An arginine, long and positively charged, stands at one end of a largely hydrophobic stretch of helix on our target, a DUF1266 domain-containing protein from Fontibacillus. The binder is a 63-residue minibinder. Every structure and outcome here comes from computation, and none has been checked by experiment.

Target sequence: MLGVRLHQTAFYESMTSTLFKVAPVQLERLGSYQNISTCSKSTLTSWLLVRGVTDSISFNRKLKWLLYEGHRAEFAALAQILSTMSEAGRKQYINSLAEQDKQKNKLICVDQFMNILTPASIAAFDFAQLTALYKIGSRMRLTGRKEARSFSLEAAQIAQSKYNSWHEYYSACIAGSYFESPPADLSSLKPRYVQKLLEATRVHPPIQWDRKLK

Starting binder: SAKEEFIKLLVKAYAKYLKEEGKDLNFEEFKEYIKDLLRKLGFNVKDFSDEFFREAYEEWLKL

That arginine is the target's Arg202, and the binder's Tyr17 initially rests against it. Also on the binder's first helix, Phe6 nestles among the target's Ile116, Lys190, Tyr193, Val194 and Leu197, while Leu9, Leu10 and Tyr14 lie along the same surface. The second helix contributes Lys40 and Leu41.

Substituted residues always belong to the binder, and their partners to the target. Each mutant is compared with the parent sequence, meaning the best design so far.

Q: What happens with Leu9 to Ser and Asp24 to Lys?

A: The mutant scores below the parent sequence. Leu9, on the first helix, lies against Lys190 and Val194, whereas Asp24 sits in a loop with no lasting partner. One substitution removes hydrophobic surface and the other reverses a charge. The mutant cannot be placed reliably, and we cannot say which is responsible.

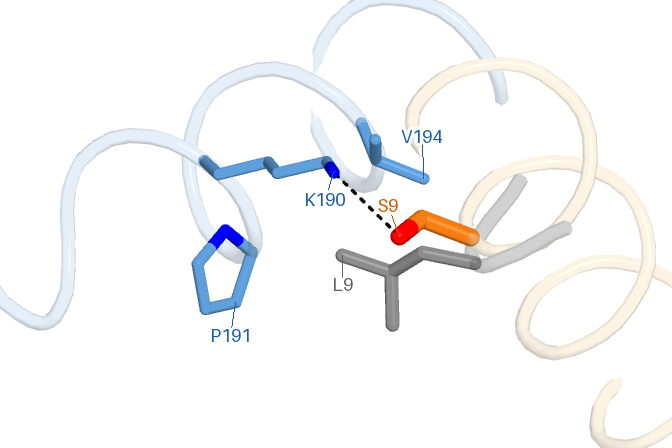
Leu9 to Ser beside the target's Lys190, Pro191 and Val194, with the old side chain gray, the new one orange and target residues blue. The close-ups each come from a single predicted structure, whose polar contacts are dashed; the discussion ignores those that don't recur across predictions.

Q: How about Leu9 to Asp, with Phe43 to Gln?

A: This pair is predicted to destabilize the complex. Aspartate could in principle pair with Lys190, but it also puts a charge near the nonpolar Val194. Glutamine replaces a loop ring that grazes Ile116. Either might be costly, though the modelled position is too uncertain to tell.

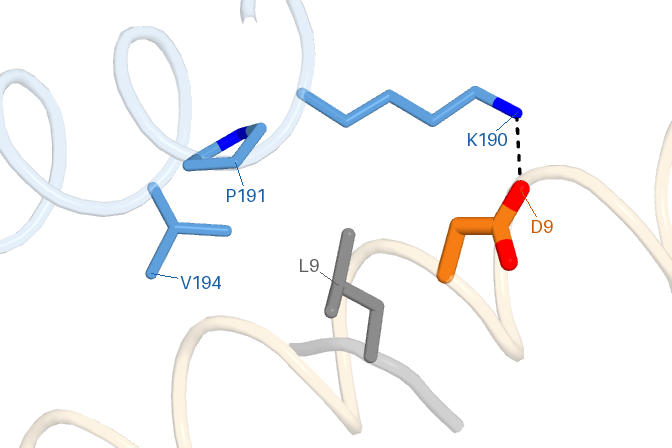
Leu9 to Asp, with the target's Lys190, Pro191 and Val194.

Q: Suppose we change Phe6 to Tyr and Ala13 to Glu?

A: The result scores below the parent sequence. Tyrosine adds a hydroxyl to a ring enclosed by mostly nonpolar groups, and glutamate brings charge where Ala13 just brushes Val194 and Leu198. Both may be hard to bury, but no dependable arrangement emerges to show it.

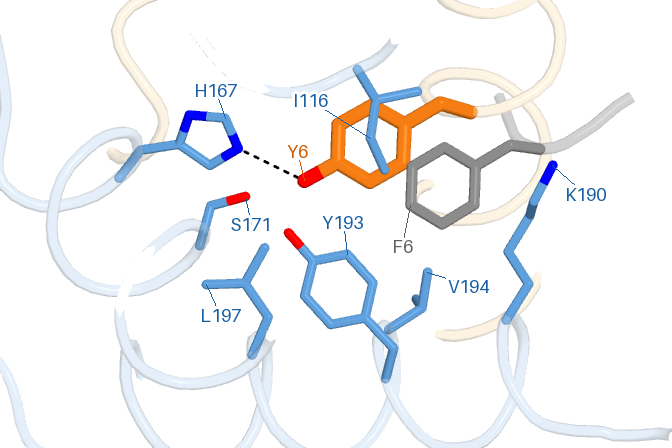
Phe6 to Tyr among target residues including Ile116, Tyr193, Val194 and Leu197.

Q: And Phe6 to Tyr together with Leu10 to Glu?

A: The predicted destabilization is large, and the binder's placement is unresolved. Leu10 normally covers Leu198, where a carboxylate would give up water without gaining a partner. Since the previous mutant shares Tyr6 and loses less, glutamate appears more damaging at position 10 than at 13.

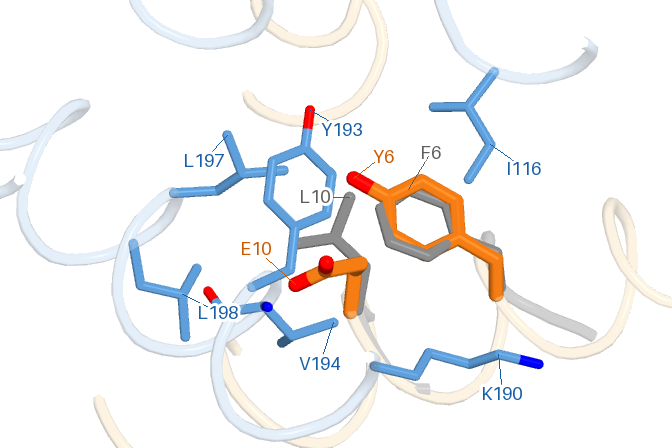
Phe6 to Tyr and Leu10 to Glu, overlaid on the earlier design's pose near the target's Tyr193, Val194, Leu197 and Leu198.

Q: What do Leu9 to Ser and Tyr17 to Glu do?

A: They are predicted to stabilize the complex, and this mutant becomes the parent sequence. Where tyrosine simply leaned on Arg202, Glu17 forms a salt bridge with it and also touches Leu198. Ser9 keeps Lys190 but lets go of Val194. Elsewhere, the backbone of Ala2 gains a hydrogen bond to Glu87, and Leu41 reaches Thr201.

Charge pairing is the likeliest explanation, since Ser9 also appeared in a mutant that lost ground. Still, neither substitution is tested alone.

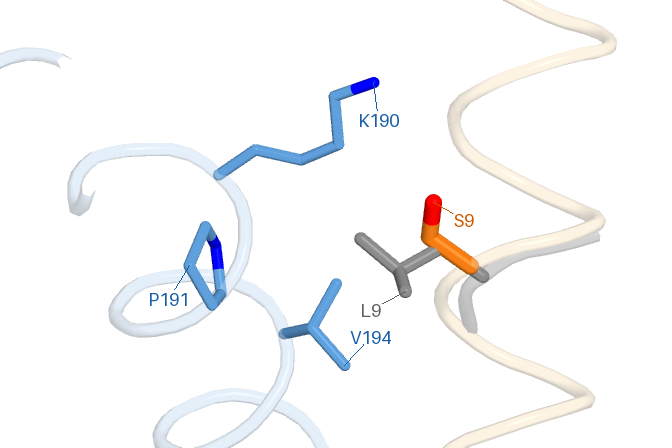
Leu9 to Ser, shown against the target's Lys190, Pro191 and Val194.

Q: What follows from Lys46 to Glu and Phe48 to Ile?

A: The mutant scores above the parent sequence, so both substitutions are carried forward. These loop positions make no persistent contact with the target before or after, which leaves the gain unexplained by the interface. An effect on the binder's own fold or charge is possible.

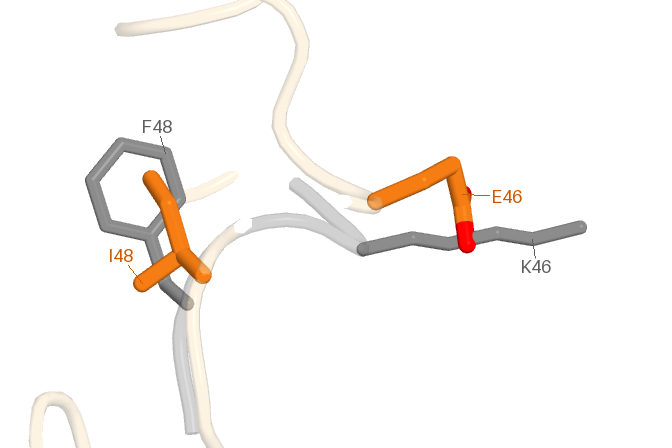
Lys46 to Glu and Phe48 to Ile, with no target residue near enough to draw.

Q: Next, what of Tyr14 to Met and Glu17 to Leu?

A: This mutant falls far below the parent sequence, with no trustworthy placement. Leucine cannot form the salt bridge that Glu17 makes with Arg202, and methionine swaps the broad ring on Leu198 for a flexible chain. Either loss could loosen this end of the first helix.

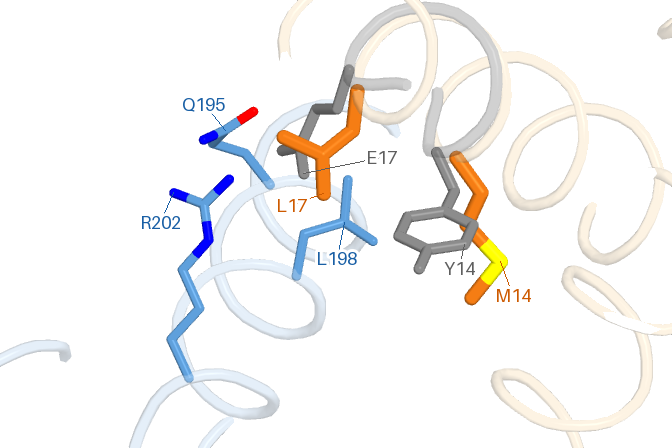
Glu17 to Leu and Tyr14 to Met, beside the target's Gln195, Leu198 and Arg202.

Q: Where do Ala13 to Ile and Glu17 to Met take us?

A: They are predicted to destabilize the complex greatly, and its geometry becomes uncertain. Methionine resembles glutamate in reach but offers Arg202 no charge. Isoleucine adds branched bulk where alanine only skims Val194 and Leu198. Both mutants that remove Glu17 thus fare badly, consistent with a useful salt bridge, though each carries another change.

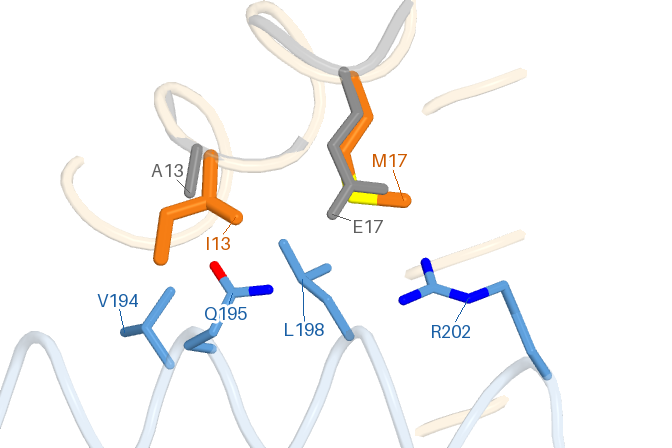
Glu17 to Met and Ala13 to Ile, overlaid on the earlier design's pose with the target's Val194, Leu198 and Arg202.

Q: What if we change Ser9 to Leu and Lys40 to Val?

A: The mutant scores far below the parent sequence and has no well-defined position. Leucine restores the original residue beside Lys190. On the second helix, Lys40 stretches along His167 and Thr201, and valine is shorter and less suited to a helix. Leu9 was compatible with the starting interface, so suspicion leans toward Val40, without proof.

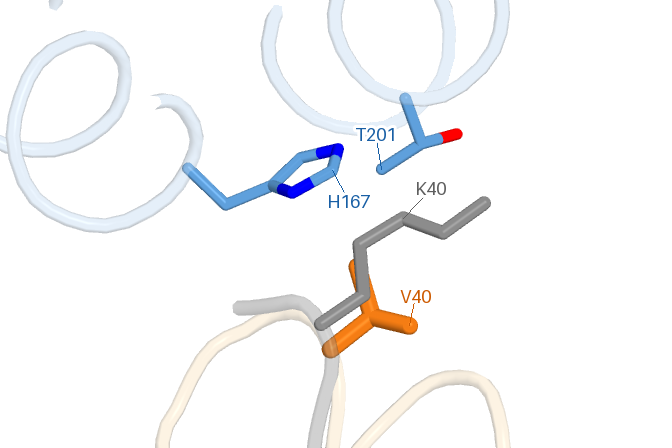
Lys40 to Val, with the target's His167 and Thr201.

Q: How does the binder take Lys3 to Gln and Tyr14 to Ala?

A: A large destabilization is predicted. Lys3, early in the first helix, has only a glancing contact with Asn115, while Tyr14 lies on Leu198. Cutting that ring down to a methyl group seems the greater loss, but the model gives no firm arrangement to check.

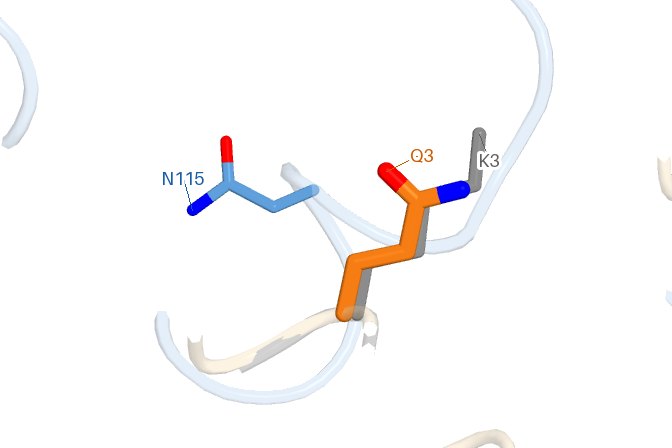
Lys3 to Gln near the target's Asn115, overlaid on the earlier design's pose.

Q: What about Ala2 to Asn and Glu5 to Leu?

A: The pair lands far below the parent sequence, and the docking is unclear. At this stage Ala2 only grazes Glu87, and Glu5 only grazes Lys190, so the contacts hardly explain such a drop. Perhaps the start of the helix is disturbed, or an attraction to Lys190 is lost.

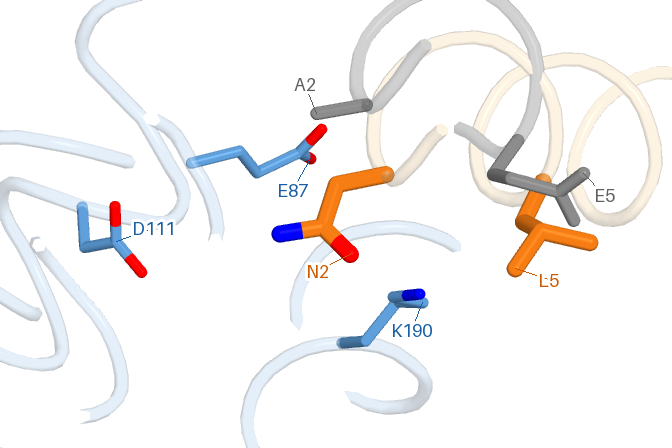
Ala2 to Asn and Glu5 to Leu, near the target's Glu87, Asp111 and Lys190.

Q: Now consider Leu10 to Ser and Leu37 to Ile. What results?

A: The complex is predicted to be strongly destabilized, with no settled orientation. In the parent sequence these leucines converge on Leu198 from different helices. Serine removes much of that nonpolar cover, and isoleucine reshapes another part. As with Glu10, a polar residue here accompanies a large loss, suggesting that the position needs hydrophobic bulk.

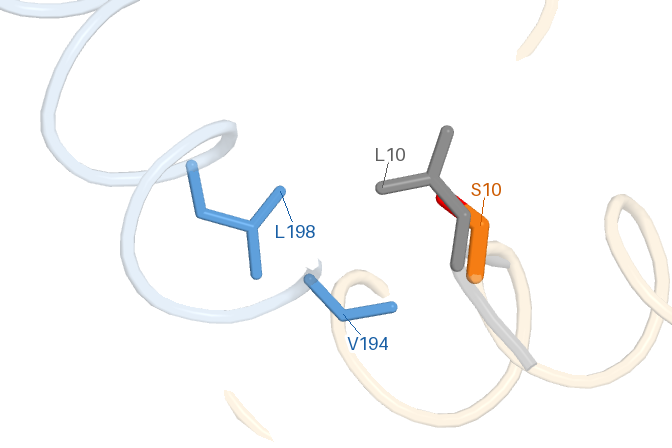
Leu10 to Ser by the target's Val194 and Leu198, overlaid on the earlier design's pose.

Q: What comes of Lys40 to Ala and Leu41 to Met?

A: This mutant scores far below the parent sequence. Alanine lacks the length with which Lys40 meets His167 and Thr201. Methionine stays hydrophobic, but may fit Leu197 and Thr201 less snugly than the branched Leu41. With the mutant's position in doubt, we cannot separate these effects.

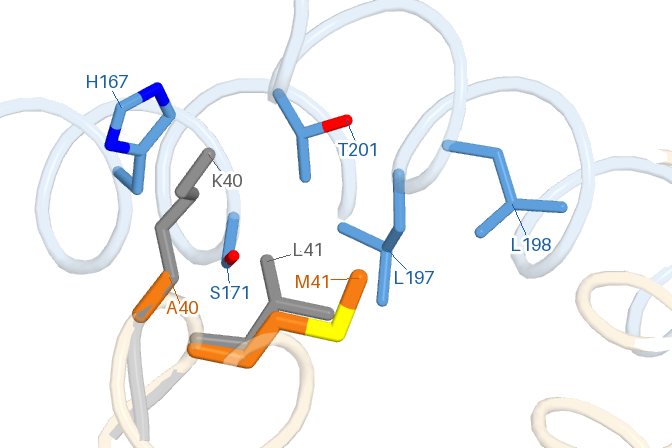
Leu41 to Met and Lys40 to Ala, overlaid on the earlier design's pose near the target's His167, Leu197 and Thr201.

Q: And if we make Leu41 to Gln and Phe43 to Leu?

A: The prediction is a much less stable complex, whose arrangement is unresolved. Glutamine puts a polar amide where leucine meets Leu197 and Thr201, while the loop loses the ring that brushes Ile116. Both plausibly thin out the hydrophobic contact.

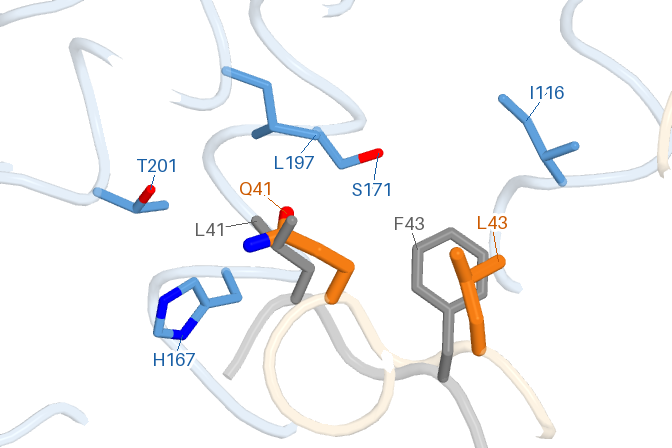
Leu41 to Gln and Phe43 to Leu, with the target's Ile116, His167, Leu197 and Thr201.

Q: What is the effect of Glu4 to Lys and Leu41 to Phe?

A: The mutant scores above the parent sequence and replaces it. Phe41 keeps Leu197 and Thr201 and extends to His167 and Ser171, apparently filling room that leucine left open. The backbone of Lys40 gains a hydrogen bond to Ser165, although Leu37 loses touch with Leu198. Position 4 has no regular partner either way, so the ring is the likelier contributor, but the charge reversal may matter too.

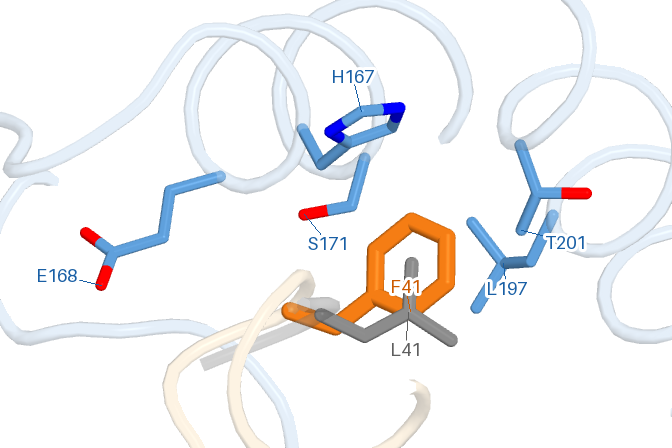
Leu41 to Phe among the target's His167, Glu168, Ser171, Leu197 and Thr201.

Q: What happens with Phe6 to Val and Lys40 to Asn?

A: They are predicted to destabilize the complex severely, leaving no credible placement. Valine is probably too small to span the hollow from Ile116 to Leu197 as Phe6 does. Asparagine could keep the backbone bond to Ser165, but has less chain to lay against His167.

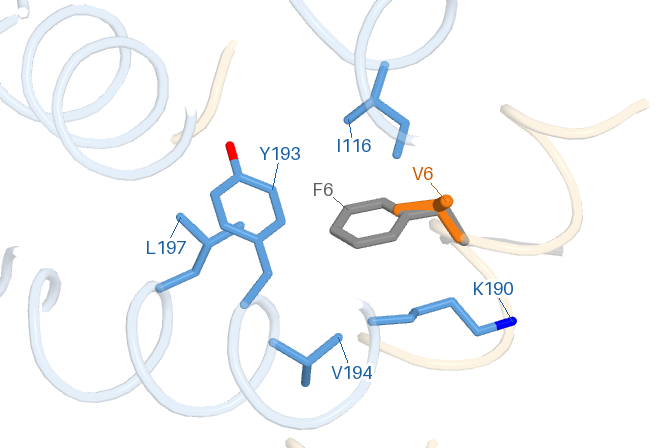
Phe6 to Val, overlaid on the earlier design's pose among the target's Ile116, Lys190, Tyr193, Val194 and Leu197.

The best design overall carries Glu4 to Lys, Leu9 to Ser, Tyr17 to Glu, Leu41 to Phe, Lys46 to Glu and Phe48 to Ile. It scores far above the starting binder, and its interface is modelled with confidence.

Final binder: SAKKEFIKSLVKAYAKELKEEGKDLNFEEFKEYIKDLLRKFGFNVEDISDEFFREAYEEWLKL

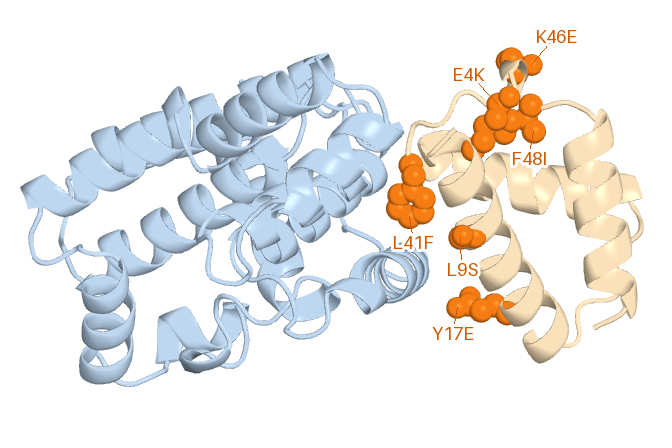
The whole final complex, with the target pale blue, the binder pale orange and side chains that differ from the start as orange spheres.

So what does this target want? Because substitutions came in pairs, the answer rests on inference. The predictions favor a hydrophobic center: phenylalanine at binder position 6 against the target's Ile116, Tyr193, Val194 and Leu197, leucine at 10 over Leu197 and Leu198, and tyrosine at 14 on Leu198. They favor another phenylalanine at 41, reaching from Leu197 and Thr201 to His167 and Ser171, with Phe43 against Ile116.

Around that center, they favor glutamate at 17 to pair with Arg202, and a long lysine at 40 beside His167, its backbone bonded to Ser165. Position 9 can be a small serine. They disfavor shrinking the aromatic residues, adding polar groups at 6, 10 or 41, putting bulk or charge at 13, shortening Lys40, and trading the acid at 17 for a nonpolar side chain.